# Mutating a minibinder against a Knr4/Smi1-like protein

The target was a Knr4/Smi1-like domain-containing protein from Bacillales.

Target sequence: MNKIIKQVLNEIIDSEMVVSKKEDAYKSIETIERIYGVDLPLDYKEFLLEYGGCFIKDNRMYQPIEVTPVTPKDGFDSIGGFYGITSDAYEIESIIQTYKDILGSSVMPIADADGGDLICIGLKDKYRGKIYYWYHEGETINEDGKEYYYLIVNSFEEFILKFSIHERKKSVNLDDIELFLDEDLLKD

Starting binder sequence: MRFKERLKEFIKLFQAEKGRPFSKRDIEAIAKAYDAFKNGREVPEETKPNISPSELRRLKKFMKFE

Here is the predicted structure of the unmutated complex.
């Protein structure tokens, strides 16, 4: 992996994250590549081998190439963290099984976003190697009648380099945010 | 009463952190996850597609200050 990319990763990773470096990372990657029928993009595969899963610091954000329906008004978005070859809820094979039927084989989940939204890497054809945002509540369909993926950046390494320190304004008006809570759900 | 009050507090805080409002579906998923954690149970399987692992981690952090 590029030395500059490693330096950036080590800076943006949340130090409170439990990171599992499994000796069987190659086995897990072979399984993933067999599921999709393609080799993973090399820059992402090297990340999986070296880092496994990790959380990203809350103040590290990126500006996507393509604005999504949920991109904040300041144009900066965040991630939770990258899935990996770990023993916890960030274990990537479990995430793949959860979403494979929805996403098919054109893209693969690589990180979580908010509310069940996903950050994905392209595996095939025009998607290959690029990083996408999948909006799970969206009904936007591409020209071929399939899921629409919003372009974040053109490679995994470019994605890592796009993270910058960004602080949210405290002036967000919370009173304009509606809370709809079911009364039965709240009884306990 | 504290359950509802604490949940509203978390949702307001988390929305401010993210810079965007959450949908009704997202709020319901958070509420079900909070209820499960408070009672020492697993998050229901039907809830998992609407709440991310990082959201669950953030929720657990919030609950440690109860």
């Amino acid at each position: 992996m590029n030395k500059i990319i490693k330096q950036v990763l080590n800076e943006i990773i949340d130090s409170e994250m439990v990171v599992s470096k499994k000796e069987d990372a190659y086995k897990s990657i072979e399984t993933i590549e067999r599921i999709y029928g393609v080799d993973l993009p090399l820059d992402y595969k090297e990340f999986l081998l070296e880092y496994g899963g990790c959380f990203i610091k809350d103040n590290r954000m990126y500006q996507p190439i393509e604005v999504t329906p949920v991109t904040p008004k300041d144009g900066f978005d965040s991630i939770g963290g990258f899935y990996g070859i770990t023993s916890d809820a960030y274990e990537i094979e479990s995430i793949i099984q959860t979403y494979k039927d929805i996403l098919g084989s054109s893209v693969m989940p690589i990180a979580d976003a908010d509310g069940g939204d996903l950050i994905c890497i392209g595996l095939k054809d025009k998607y290959r190697g690029k990083i996408y945002y999948w909006y799970h509540e969206g009904e936007t369909i591409n020209e071929d009648g399939k899921e629409y993926y919003y372009l974040i950046v053109n490679s995994f390494e470019e994605f890592i380099l796009k993270f910058s320190i960004h602080e949210r304004k405290k002036s967000v008006n919370l009173d304009d945010i509606e809370l709809f809570l079911d009364e039965d759900l709240l009884k306990d | 009463m504290r359950f509802k009050e604490r949940l509203k507090e978390f949702i307001k805080l988390f929305q401010a952190e993210k810079g965007r409002p959450f949908s009704k579906r997202d709020i319901e998923a958070i509420a079900k996850a909070y209820d499960a954690f408070k009672n020492g149970r697993e998050v229901p399987e039907e809830t998992k597609p609407n709440i991310s692992p990082s959201e669950l981690r953030r929720l657990k952090k919030f609950m440690k200050f109860e």

Every structure and outcome here is a prediction drawn from a modeled interface, not a measurement.

## Around the target's Asp114 and along binder helix 1

The first candidate put histidine in place of Glu55 and valine in place of Arg57, both in binder helix 4. It ranked level with the start, which remained the working design. Glu55 had sat near the like-charged target Asp114 while hydrogen bonding to the backbone of target Gly115; histidine bonded to Asp114 instead. Valine kept arginine's contact with target Phe55. Contacts elsewhere came and went, so any relief of repulsion may have been offset.

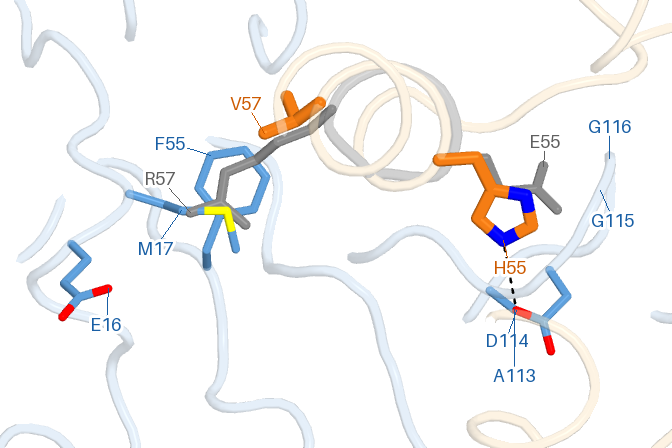
Histidine in place of Glu55 and valine in place of Arg57, with old side chains gray, new ones orange, and target residues including Phe55 and Asp114 blue. These views use one predicted model apiece and draw its polar contacts as dashes; the text follows the consensus of the predictions, so the two can differ.

With valine in place of Ala16 in helix 1 and glutamate in place of Arg20 in the following loop, the binder ranked lower. It could not be placed reliably on the target. Ala16 had only grazed the surface, whereas Arg20 had lain against target Val70 and formed a salt bridge with target Asp114. Reversing that charge was a plausible cause, though the mutations were not tested separately.

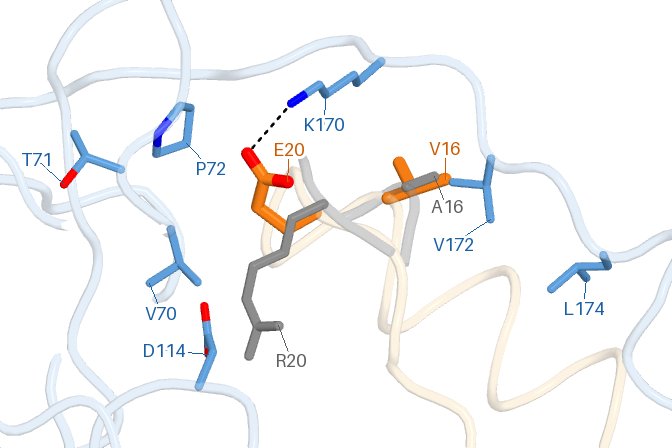
Valine in place of Ala16 and glutamate in place of Arg20, with target Val70, Asp114 and Leu174.

Next came glutamine in place of Lys4 in helix 1 and isoleucine in place of Pro49 in helix 3. Predicted affinity was essentially unchanged. Glutamine rested on target Leu186 as lysine had, and isoleucine, like proline, only brushed target Tyr99 and Gly116.

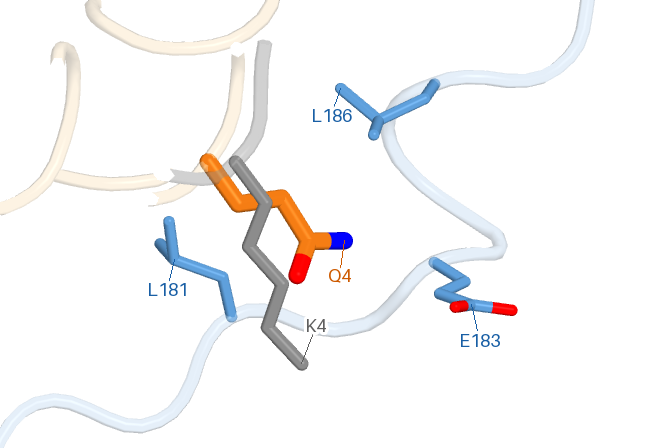
Glutamine in place of Lys4, near target Leu181, Glu183 and Leu186.

Isoleucine in place of Lys12, in helix 1, left the ranking about where it was. A glancing contact with target Leu174 became nonpolar packing against both Leu174 and Ile177. The contacts did not explain why this brought no gain.

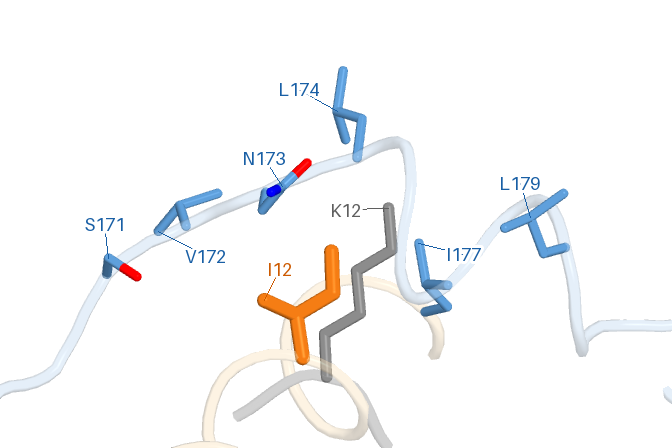
Isoleucine in place of Lys12, beside target Leu174, Ile177 and Leu179.

A candidate with histidine in place of Arg20 ranked alongside the working design. Histidine kept the contact with target Val70 and replaced the salt bridge to target Asp114 with packing and a hydrogen bond. This loop position apparently could manage with a hydrogen-bonding partner for the aspartate.

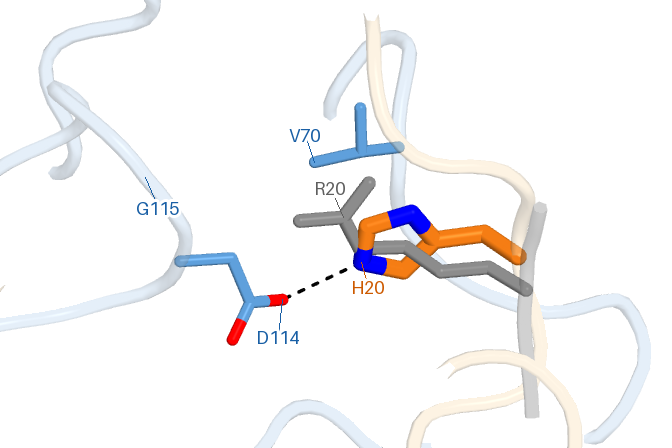
Histidine in place of Arg20, with target Val70, Asp114 and Gly115.

## The target's leucine-rich tail and the Gly115 loop

Leucine in place of Ile27, in binder helix 2, made no real difference to predicted affinity. Isoleucine had packed against target Leu179 and Leu181, while the differently branched leucine only skimmed Phe180 and Leu181. New contacts elsewhere, including binder Lys12 against target Leu174, may have compensated.

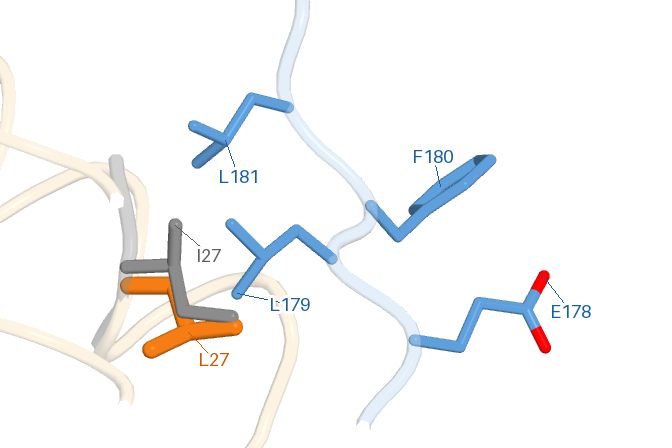
Leucine in place of Ile27, near target Leu179, Phe180 and Leu181.

Asparagine in place of Phe3 in helix 1 was paired with aspartate in place of Glu55 in helix 4, and the ranking held steady. Binder position 3 exchanged nonpolar contact with target Leu186 for a hydrogen bond to target Asp188. The shorter acid at position 55 kept the bond to the target's Gly115 backbone but lost both the packing and the charge conflict with Asp114. These trades may have roughly cancelled.

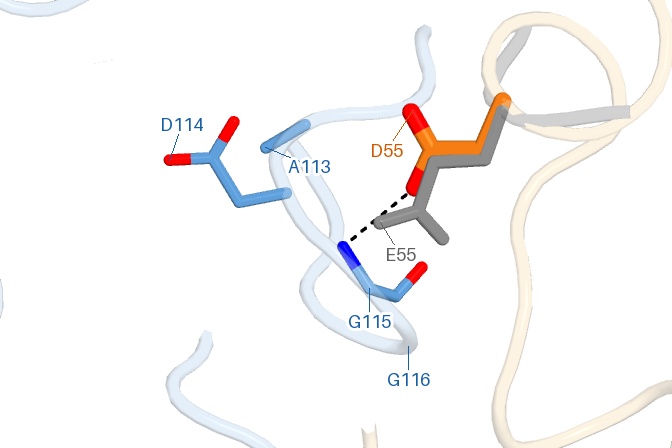
Aspartate in place of Glu55, beside target Asp114 and Gly115.

With asparagine in place of Lys4, predicted affinity was again similar. The shorter, neutral side chain still reached target Leu186, suggesting that this contact did not depend on lysine's charge.

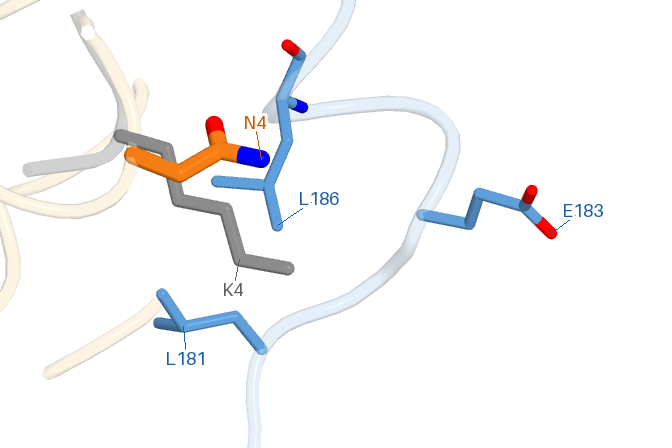
Asparagine in place of Lys4, with target Leu181, Glu183 and Leu186.

Leucine in place of Lys4 also ranked about even. It kept the contact with target Leu186 and added one with Glu183. Binder position 4 thus seemed tolerant of charged, polar and nonpolar side chains alike. The working design was still the starting sequence.

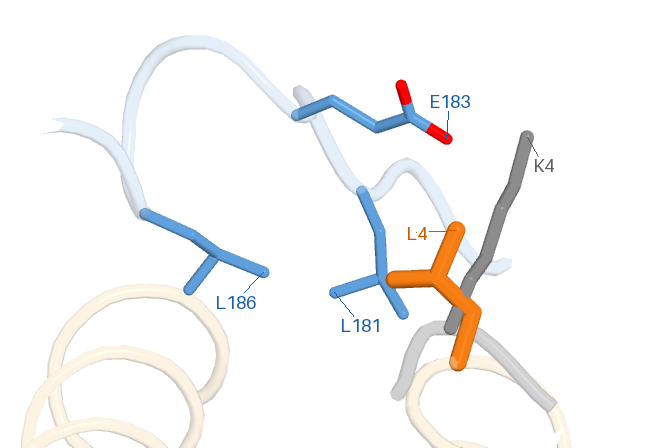
Leucine in place of Lys4, alongside target Leu181, Glu183 and Leu186.

## Binder helices 3 and 2

The candidate with phenylalanine in place of Pro49, in helix 3, ranked higher. Proline had made only marginal contact, but the aromatic ring lay against Thr98 and Tyr99 on a target helix. Binder Asn50 also gained a hydrogen bond to target His136. That bond had appeared in the candidate carrying isoleucine at position 49 without lifting its rank, so the ring's reach and broad face were the likelier explanation. Phe49 entered the working design.

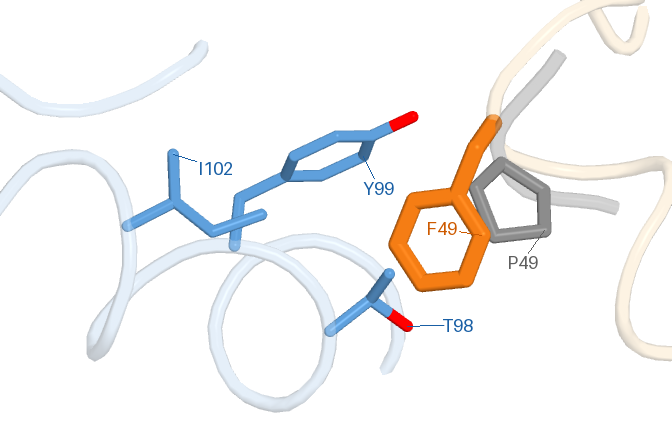
Phenylalanine in place of Pro49, with target Thr98, Tyr99 and Ile102.

Asparagine in place of Asp35, in helix 2, gave a higher predicted affinity and was kept along with Phe49. Aspartate had held no consistent contact in the working design. Asparagine settled against target Leu186 and hydrogen bonded to the backbone of target Lys187. A neutral amide can donate a hydrogen bond where a carboxylate cannot, and it probably sat more comfortably beside the target's acidic end.

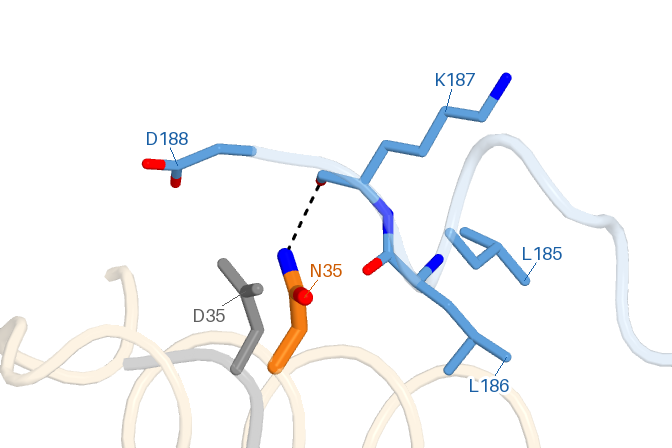
Asparagine in place of Asp35, near target Leu186, Lys187 and Asp188.

## Binder helix 1 and the target's loops

Isoleucine in place of Lys18 in helix 1, together with lysine in place of Ile51 in the loop before helix 4, ranked far lower. No dependable bound arrangement emerged, and both mutations were dropped. Lys18 had linked several target residues, through a salt bridge to Asp114, a hydrogen bond to Ser78 and a backbone hydrogen bond to Arg168. Ile51 had scarcely met the target. Isoleucine cannot supply lysine's polar side-chain interactions, which made position 18 the stronger suspect, although the new charge at 51 could have contributed.

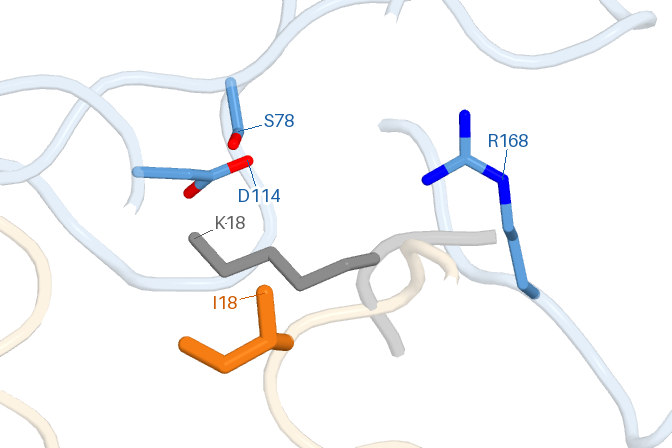
Isoleucine in place of Lys18, overlaid on the earlier design's pose, with target Ser78, Asp114 and Arg168.

Two mutations in helix 1 followed, glutamate in place of Lys8 and valine in place of Ala16. The candidate ranked higher and became the working design. Glutamate preserved the packing on target Leu179 and Leu181, presumably through its carbon stem, while valine reached target Val172 from a position where alanine had made little contact. Binder Lys12 gained hydrogen bonds to the target backbone at Leu174 and Ile177, though binder Gln15 lost touch with Ile177.

Neither mutation could take sole credit. Valine's acceptance here did strengthen the suspicion that glutamate at position 20 had caused the earlier drop.

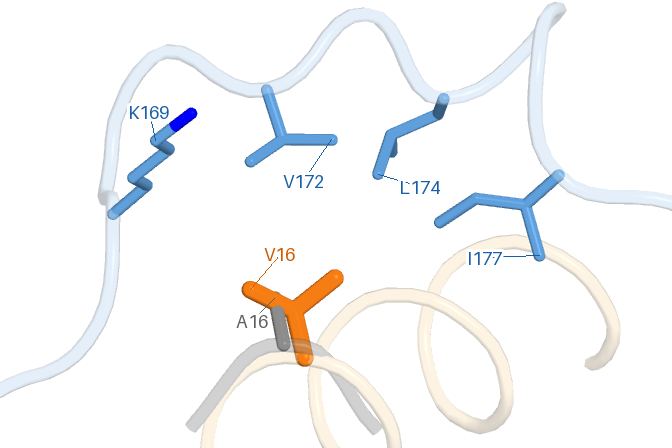
Valine in place of Ala16, near target Val172, Leu174 and Ile177.

## Around the target's Gly115, Gly116 and Glu137

With phenylalanine in place of Asp26 in helix 2 and aspartate in place of Pro44 in a binder loop, predicted affinity was higher. Both were carried forward. Asp26 had sat near the like-charged target Glu137; phenylalanine removed that pairing and lay against target Gly115, where the lack of a side chain lets a ring approach the backbone. Binder Arg25 now met Glu137, and the backbone of binder Phe49 bonded to target His136, while some polar contacts elsewhere disappeared. Position 44 had no lasting target contact before or after, so Phe26 was the more likely contributor, though it was never tested alone.

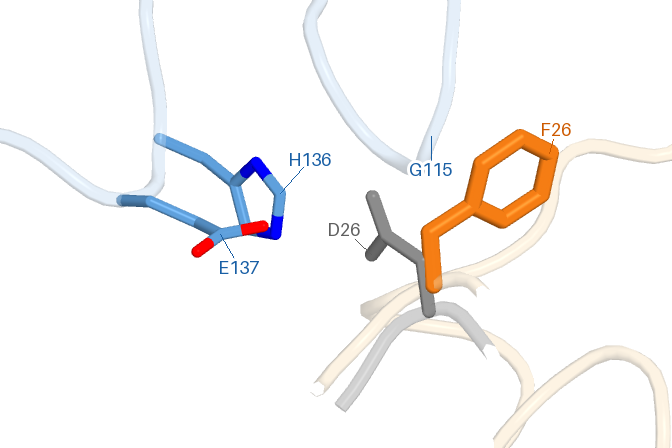
Phenylalanine in place of Asp26, with target Gly115, His136 and Glu137.

Methionine in place of Ile51 ranked lower and was not kept. Both side chains only grazed target Gly115 and Gly116, so direct contacts explained little. Elsewhere, binder Val16 gained contact with target Val172, but binder Phe49 lost its bond to target His136 and binder Lys4 left target Leu181. Branched isoleucine may have steadied this loop better than a flexible chain, which would also fit the result for the candidate carrying lysine here.

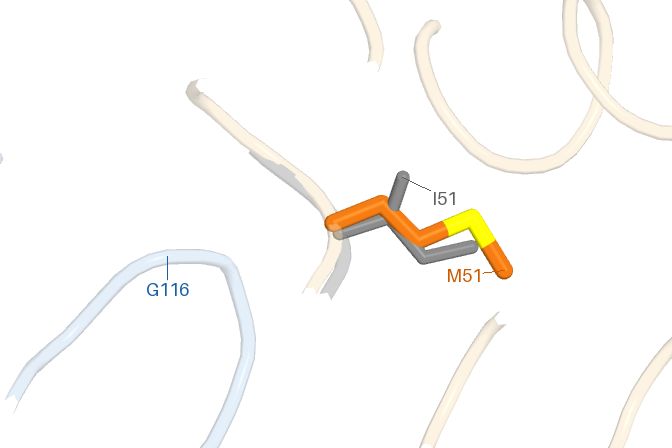
Methionine in place of Ile51, beside target Gly116.

## The whole interface

The best design overall carried glutamate in place of Lys8, valine in place of Ala16, phenylalanine in place of Asp26, asparagine in place of Asp35, aspartate in place of Pro44 and phenylalanine in place of Pro49. It ranked far higher than the start, and its interface was predicted with confidence.

Final binder sequence: MRFKERLEEFIKLFQVEKGRPFSKRFIEAIAKAYNAFKNGREVDEETKFNISPSELRRLKKFMKFE

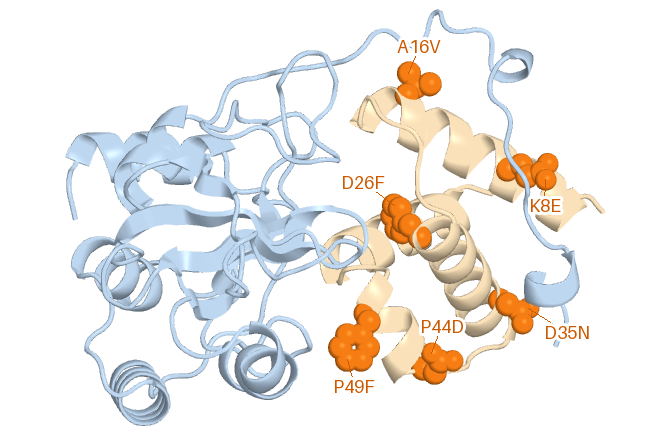
The final complex, with the target pale blue, the binder pale orange, and side chains that differ from the start as orange spheres.

The predictions favored a binder that held the target's leucine-rich tail, from Leu174 to Leu186, against helices 1 and 2. Binder Leu7, Ile11, Leu13, Ile27 and Ala31 supplied nonpolar surface, while Lys12 and the neutral amide of Asn35 bonded to the tail's backbone. Glu8 and Val16 were favored as a pair. Simply making binder position 4 or 12 more hydrophobic brought no predicted gain.

At the target's acidic patch, the favored designs offered Asp114 a lysine at binder position 18 and an arginine at 20, where histidine also served. Binder Ser52 and Ser54 hydrogen bonded to target Asp112, though neither was varied. Nearby, the predictions favored an aromatic ring at binder position 49 against target Thr98 and Tyr99, and probably another at 26 against target Gly115.

They argued against aspartate at binder position 35 and methionine in place of Ile51. Less certainly, since the evidence came from paired mutations, they also disfavored an acid at 20 or 26 and a nonpolar replacement for Lys18.